Student: A tryptophan on a helix of our target, a TIR domain-containing protein, meets the first helix of a 63-residue minibinder.

The target sequence is: MAFITKDQARAAARRGEDIFGQVAGMESFEGERFDIFLSHSIKDRELVYGVKVLLEEMHYSVYVDWVDDEQLDRERVDRETAEKLRQRMRSCSSLIYIATEQSSTSRWMPWELGYFDGYKPGAVAVFPLVDTERSTFHGQEYLGLYPAVDWHDSNPYVDGVPEGRADLWAFVNDTSR

The starting binder is: RRSRGDLTPRERINIEHKAIRVAKNIERFKERARVAEENGGDSEKQKKMVIIFKKMLEEILAQ

Backbone model:
């Protein structure tokens, strides 16, 4: 079991011209449903795209605002942006919080986490991005509150759910929420 | 050397779940294509992806 490294995410971002990367780059439509809302810092654009590619290589549908809604400006802190983000979160089965050093300075990530956790309790997980020489990451508070995504045998899992550990499929498709 | 017939129960479940996800992607991209056309836009990328996903699904189900 291993967390994804930043180098793995960067490699995935570079693969983004393959068939799954092109899927990740196409504009969504109003009301489109996704498996996963990726909550992220805008300062992590390449890493975030890499995570989207990694998950979409497993055929999960993954919403990233600057990829799937190019006209949405995440840097704007206003009512229109908030309403759009709420609408998209309501169209997602789960929220995955990408944890990096940059997450602590994000203006939208704490709000997205709080909104989604209230909307769909138990459907939030943390996705740690680690350096190859470290097994831990910053943002320990968030680790203590939520299960974490890791990889085993080329498949994603969620560790720390009530049943202990679930594959990502079971986490995304859990209807008890 | 392992043949396709030697898949573990867990591997078979993962293949079935992958097939379901690919089928969902087919329907999502059909809808992206339909909406693009309704708005007077180009749908060629979306239709190309539908064909690709349908081929992937056929390959998965042939296992």
């Amino acid at each position: 079991m291993a967390f994804i490294t930043k180098d793995q995410a960067r490699a995935a971002a570079r693969r983004g011209e393959d068939i799954f990367g092109q899927v990740a780059g196409m504009e969504s439509f109003e009301g489109e449903r996704f498996d996963i809302f990726l909550s992220h810092s805008i300062k992590d654009r390449e890493l975030v795209y890499g995570v989207k590619v990694l998950l979409e290589e497993m055929h999960y549908s993954v919403y990233v605002d600057w990829v799937d809604d190019e006209q949405l400006d995440r840097e704007r802190v206003d009512r229109e942006t908030a309403e759009k983000l709420r609408q998209r979160m309501r169209s997602c089965s789960s929220l995955i919080y990408i944890a990096t050093e940059q997450s602590s300075t994000s203006r939208w990530m704490p709000w997205e986490l709080g909104y989604f956790d209230g909307y769909k309790p138990g459907a939030v997980a943390v996705f740690p991005l680690v350096d190859t020489e470290r097994s831990t990451f910053h943002g320990q508070e968030y680790l203590g509150l939520y299960p974490a995504v890791d990889w085993h045998d080329s498949n994603p899992y969620v560790d720390g759910v009530p049943e202990g550990r679930a594959d990502l499929w079971a986490f995304v498709n859990d209807t008890s929420r | 050397r392992r043949s396709r017939g030697d898949l573990t129960p867990r591997e078979r479940i993962n293949i079935e779940h992958k097939a379901i996800r690919v089928a969902k992607n087919i329907e999502r991209f059909k809808e992206r294509a339909r909406v693009a056309e309704e708005n007077g836009g180009d749908s060629e990328k979306q239709k190309k992806m539908v064909i690709i996903f349908k081929k992937m699904l056929e390959e998965i189900l042939a296992q």

What surrounds that tryptophan?

Tutor: It is the target's W169. The binder's first helix runs from there past target H59 to a loop carrying target M26, F29 and E32, which its second helix also reaches. All structures and outcomes here come from computation, not measurement. Each variant is compared with the reference, the best design so far.

Student: Binder K18 rests against target H59. In the model, does K18A tighten or loosen the complex?

Tutor: It loosens the modelled complex. Alanine still touches H59, but binder R21 and N25 lose hydrogen bonds to the target backbone, and the salt bridge to target D35 passes from binder K24 to R21. The longer lysine may help keep this stretch seated.

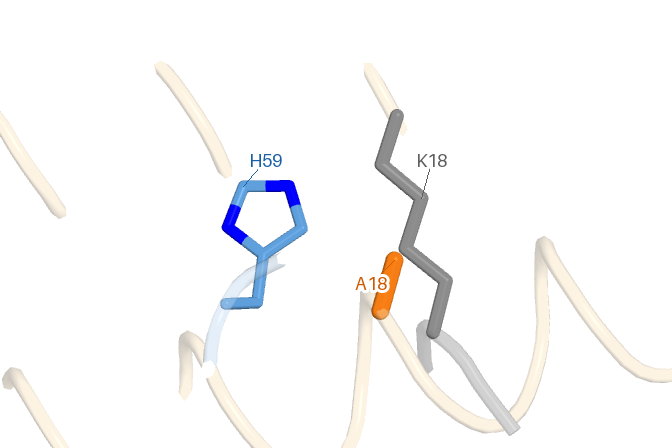
K18A beside target H59, with the old side chain gray, the new one orange and target residues blue. Dashes in these pictures mark polar contacts in a single prediction; a bond that most other predictions lack is treated as absent in the text.

Student: Binder F29 touches target V23 and M26. Binder R32 hydrogen-bonds to the target's M26 backbone, lies against its S28 and F29, and forms salt bridges with its E32 and D68. Is F29M with R32K likely to strengthen binding?

Tutor: No, it is predicted to weaken it. The binder sits differently, with methionine grazing target G25 and lysine pairing with target E70. Keeping the charge apparently isn't enough, though either mutation could be responsible.

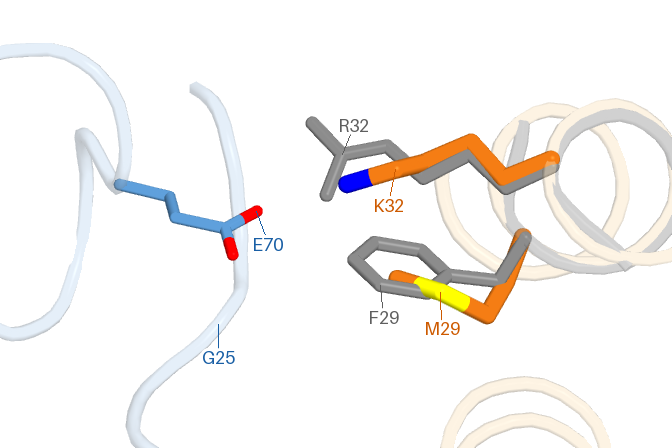
F29M and R32K with target G25 and E70, the old binder overlaid on the new pose.

Student: Binder V35, like R32, leans on target F29. How would you categorise R32L with V35M: affinity-enhancing, reducing or neutral?

Tutor: Strongly affinity-reducing, by prediction. No reliable placement emerges, so there are no new contacts to read. Leucine cannot make arginine's salt bridges, a plausible cause, but V35M may contribute.

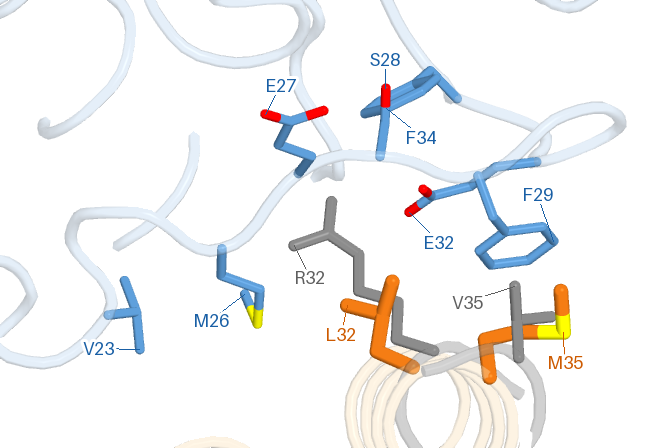
R32L and V35M with the target loop around M26, F29 and E32.

Student: Binder M56, on the second helix, only brushes target H59. Is the effect of M56Q on affinity positive, negative or null?

Tutor: Positive in the model, so M56Q enters the reference. Glutamine also just brushes H59, and the contacts don't explain the gain. A polar side chain may suit this edge of the interface.

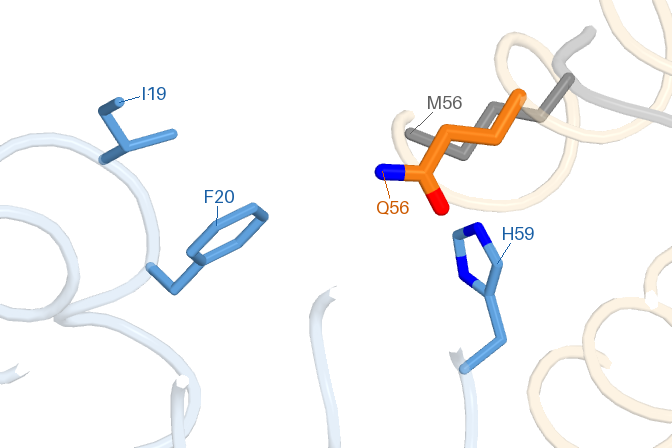
M56Q near target I19, F20 and H59.

Student: Binder R21 lies against target H59, Y60 and W169, hydrogen-bonding to Y60 and the target's M58 backbone. What verdict would you give R21I?

Tutor: Very unfavourable; predicted binding falls sharply, and the binder has no dependable position. Isoleucine is short and its side chain cannot hydrogen-bond, so it probably fails to link these target residues.

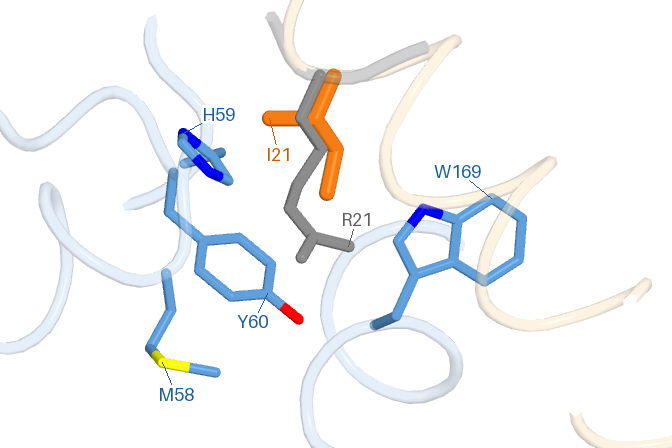
R21I with target M58, H59, Y60 and W169.

Student: Binder Q56 skims target H59. Does Q56K tighten or loosen the modelled complex?

Tutor: Neither; it is about unchanged, and Q56 stays. Lysine makes fuller contact with H59 to no evident benefit, which fits the idea that polarity matters more here than packing.

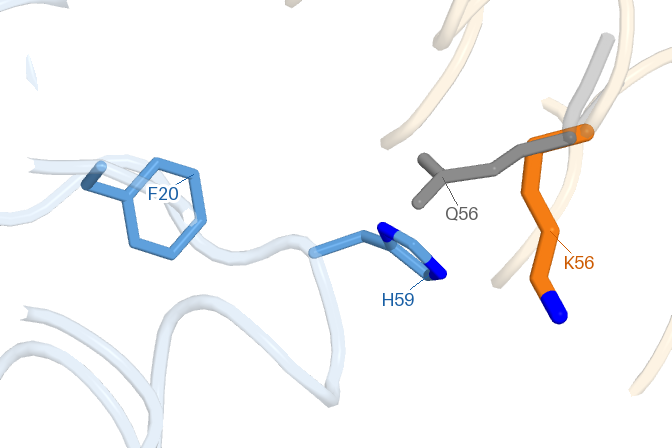
Q56K near target F20 and H59.

Student: Binder E31, on the first helix, touches target F29. Is E31R likely to strengthen binding?

Tutor: No, it is predicted to be neutral, so E31 remains. Arginine touches the same ring. Both side chains have carbon stems to lay against it, which may be why reversing the charge matters little.

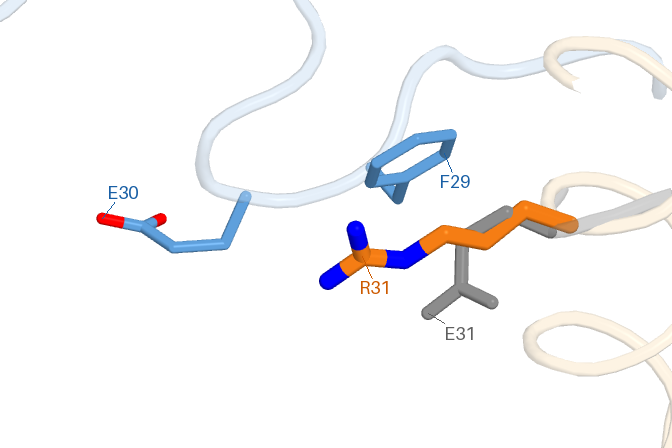
E31R beside target F29 and E30.

Student: In the reference, binder K24 hardly reaches target N173, and binder A36 has no lasting target contact. How would you categorise K24R with A36L, both on the first helix?

Tutor: Affinity-enhancing in the prediction, and both are carried forward. Arginine hydrogen-bonds to N173, while binder Q46 gains a hydrogen bond to the target's G25 backbone. Leucine stays clear of the target but might stabilise the binder. Arginine's reach is a tempting explanation, yet neither mutation is tested alone.

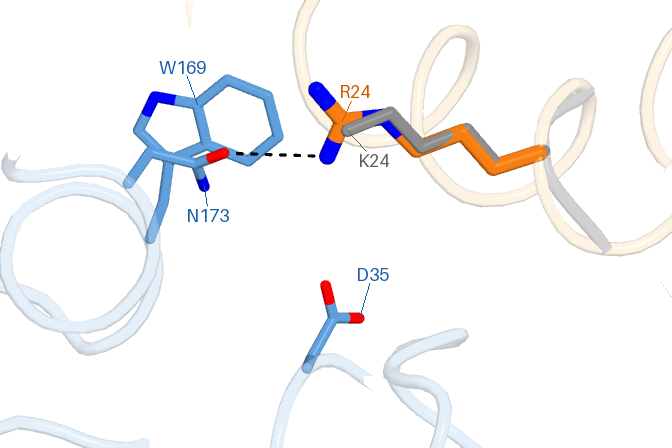
K24R with target D35, W169 and N173.

Student: Binder K18 touches target H59, and binder R32 pairs with target E32 and D68. Is the effect of K18M with R32Q positive, negative or null?

Tutor: Negative, with a large predicted drop. Methionine contacts target M58 and H59. Glutamine touches target F29 and hydrogen-bonds to E32, but the salt bridges and the bond to the target's M26 backbone disappear. Binder K45 also releases target Q22 and M26, and gains elsewhere, including a salt bridge from binder R24 to target D35, don't compensate. Every variant replacing R32 fares worse, which implicates it, although each carries another mutation.

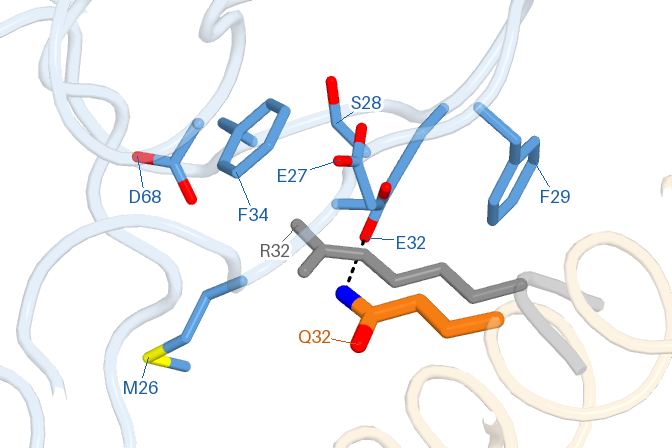
R32Q among target residues including M26, F29, E32 and D68.

Student: Binder H17 and I20 both lie against target W169, and H17 hydrogen-bonds to it. What is your verdict on H17I with I20V?

Tutor: Very unfavourable; computed binding goes far down. Both replacements still touch the tryptophan, but that hydrogen bond is gone, as is the one from binder N25 to the target's H59 backbone. W169 may need a polar partner, the bulk of I20, or both.

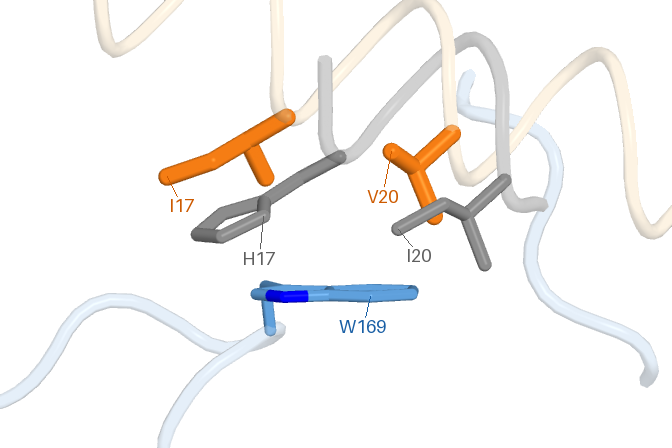
H17I and I20V beside target W169.

Student: Binder V35 touches target F29, while S43, in the binder's loop, has no steady partner on the target. Does V35R with S43A tighten or loosen the complex?

Tutor: Neither; the modelled complex is about as before, and neither is kept. Arginine rests on F29, alanine makes no lasting contact, and binder Q56 gains a hydrogen bond to target H59. As at binder position 31, the ring seems to accept different neighbours.

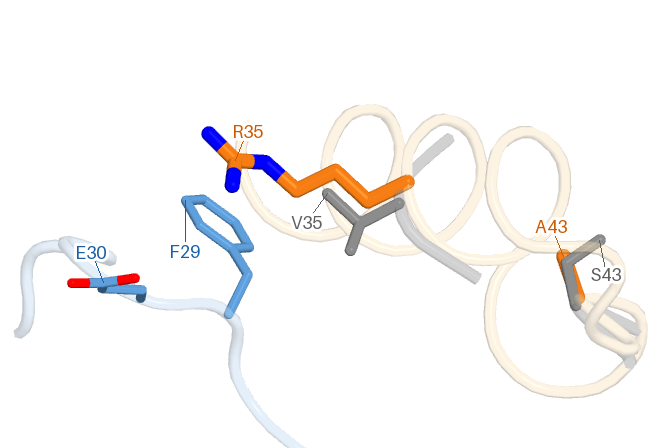
V35R and S43A with target F29 and E30.

Student: Binder K55, on the second helix, makes no consistent target contact. Is K55Q likely to strengthen binding?

Tutor: No, the prediction is neutral, and the reference stands. Glutamine doesn't engage the target either, so this charge probably matters little.

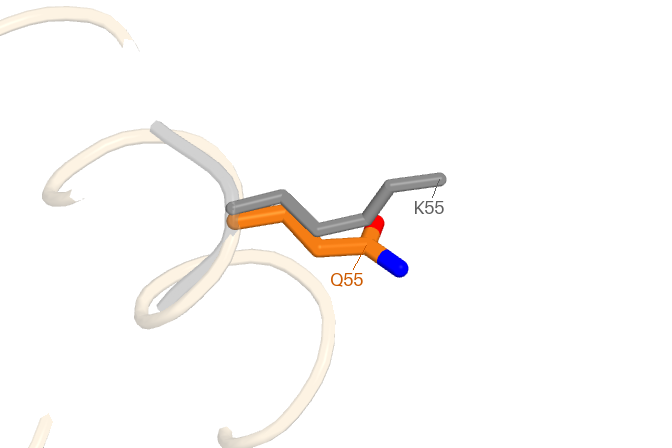
K55Q, with no target residue near enough to draw.

Student: Binder K30, on the first helix, also lacks a stable target contact. Which category does K30Q fall into?

Tutor: Affinity-neutral in the model, so K30 stays. Glutamine remains off the interface, where one polar, helix-friendly residue presumably serves as well as another.

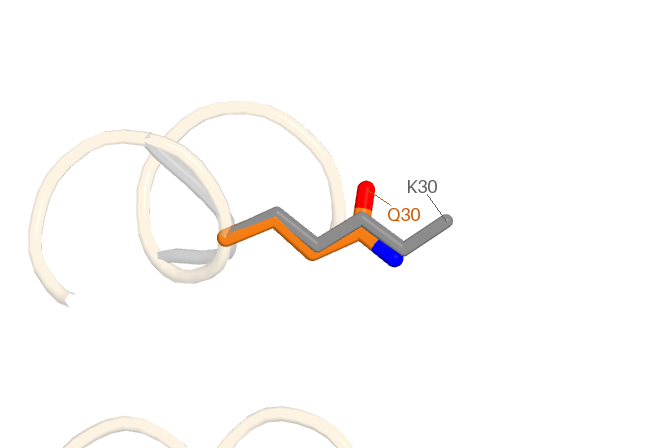
K30Q, with no target residue within drawing range.

Student: Binder Q46 hydrogen-bonds to the target's G25 backbone, and binder Q56 grazes target H59. Is the effect of Q46Y with Q56M positive, negative or null?

Tutor: Negative for predicted affinity. Tyrosine trades the hydrogen bond for contact with target M26, which binder F29 and K45 no longer touch. Methionine settles against H59. The bulky ring may disturb its neighbours, but Q56M also undoes an earlier gain.

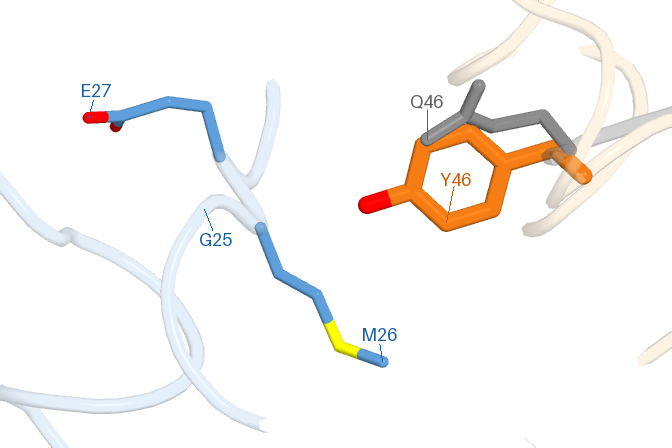
Q46Y beside target G25, M26 and E27.

Student: Binder H17 hydrogen-bonds to target W169, and binder V22 sits against target H59. What verdict does H17V with V22Q get?

Tutor: Unfavourable; modelled binding goes down. Glutamine keeps the H59 contact and adds a hydrogen bond. Valine touches W169 without one, and binder I20 loses contact with that ring. Both variants lacking H17 suffer, suggesting that its hydrogen bond matters, though neither isolates it.

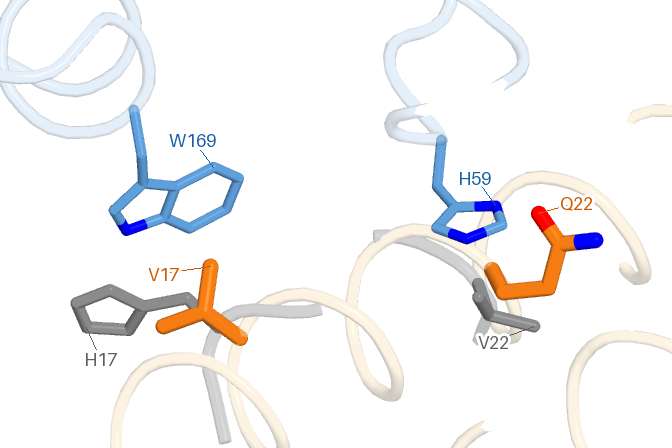
H17V and V22Q with target H59 and W169.

Student: What about Q46Y alone, replacing the binder glutamine that holds the target's G25 backbone? Does it tighten or loosen the complex?

Tutor: It loosens the computed complex, even without Q56M. Tyrosine lies on target M26 and hydrogen-bonds to the target's E27 backbone, but binder K45 loses its backbone bonds to target Q22 and A24, and binder R28 no longer packs against target E32. The ring seems to cost its neighbours more than it adds.

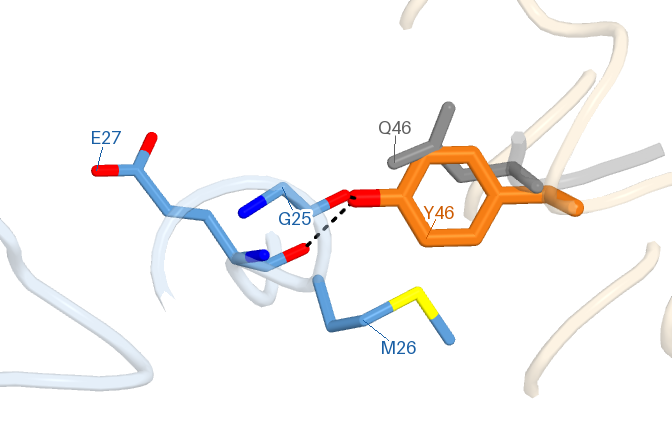
Q46Y alone, with target G25, M26 and E27.

Student: Binder R10, early in the first helix, forms a salt bridge with target D167. Is R10K likely to strengthen binding?

Tutor: No, it is expected to be neutral, and R10 stays. Lysine holds no steady contact, so the bridge appears dispensable, perhaps because water competes for charges at the rim.

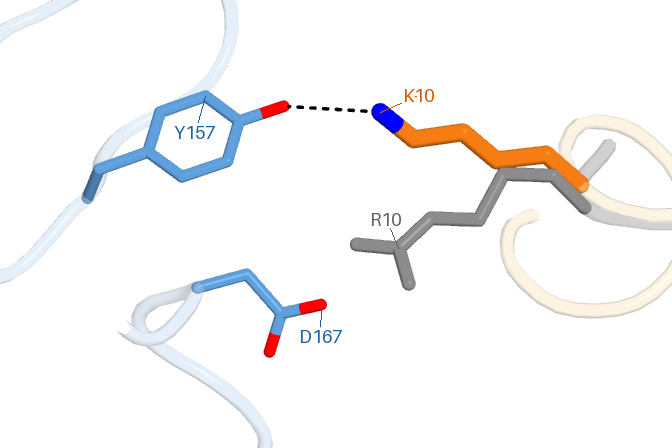
R10K near target Y157 and D167.

Student: Which design comes out best overall?

Tutor: The one carrying K24R, A36L and M56Q. It is predicted to bind far better than the start, with a confidently modelled interface.

Its sequence is: RRSRGDLTPRERINIEHKAIRVARNIERFKERARVLEENGGDSEKQKKMVIIFKKQLEEILAQ

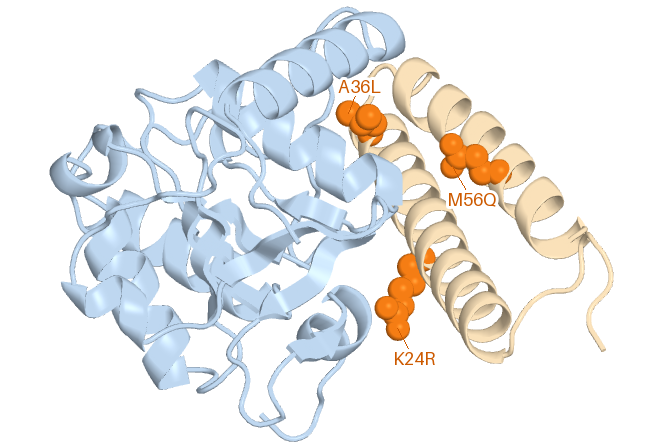
The whole final complex, with the target pale blue, the binder pale orange and side chains that differ from the start as orange spheres.

Student: So what does this target want from a binder?

Tutor: The predictions favour side chains that both pack and hydrogen-bond along the first helix. The clearest case is binder R21, spanning target M58, H59, Y60 and W169. Paired mutations also support binder R32 against the target's loop and its acidic E32 and D68, and binder H17 with I20 at W169. Binder K18 is preferred to alanine beside H59, and binder R24, reaching target N173, is favoured together with L36.

On the second helix, the predictions favour Q46 and K45 holding the target loop's backbone, and a polar residue at 56. Binder positions 10, 30, 31, 35, 43 and 55 tolerate the mutations tried. What they advise against is tyrosine at 46, replacing the arginine at 21 or 32, and giving up H17 for a purely hydrophobic side chain.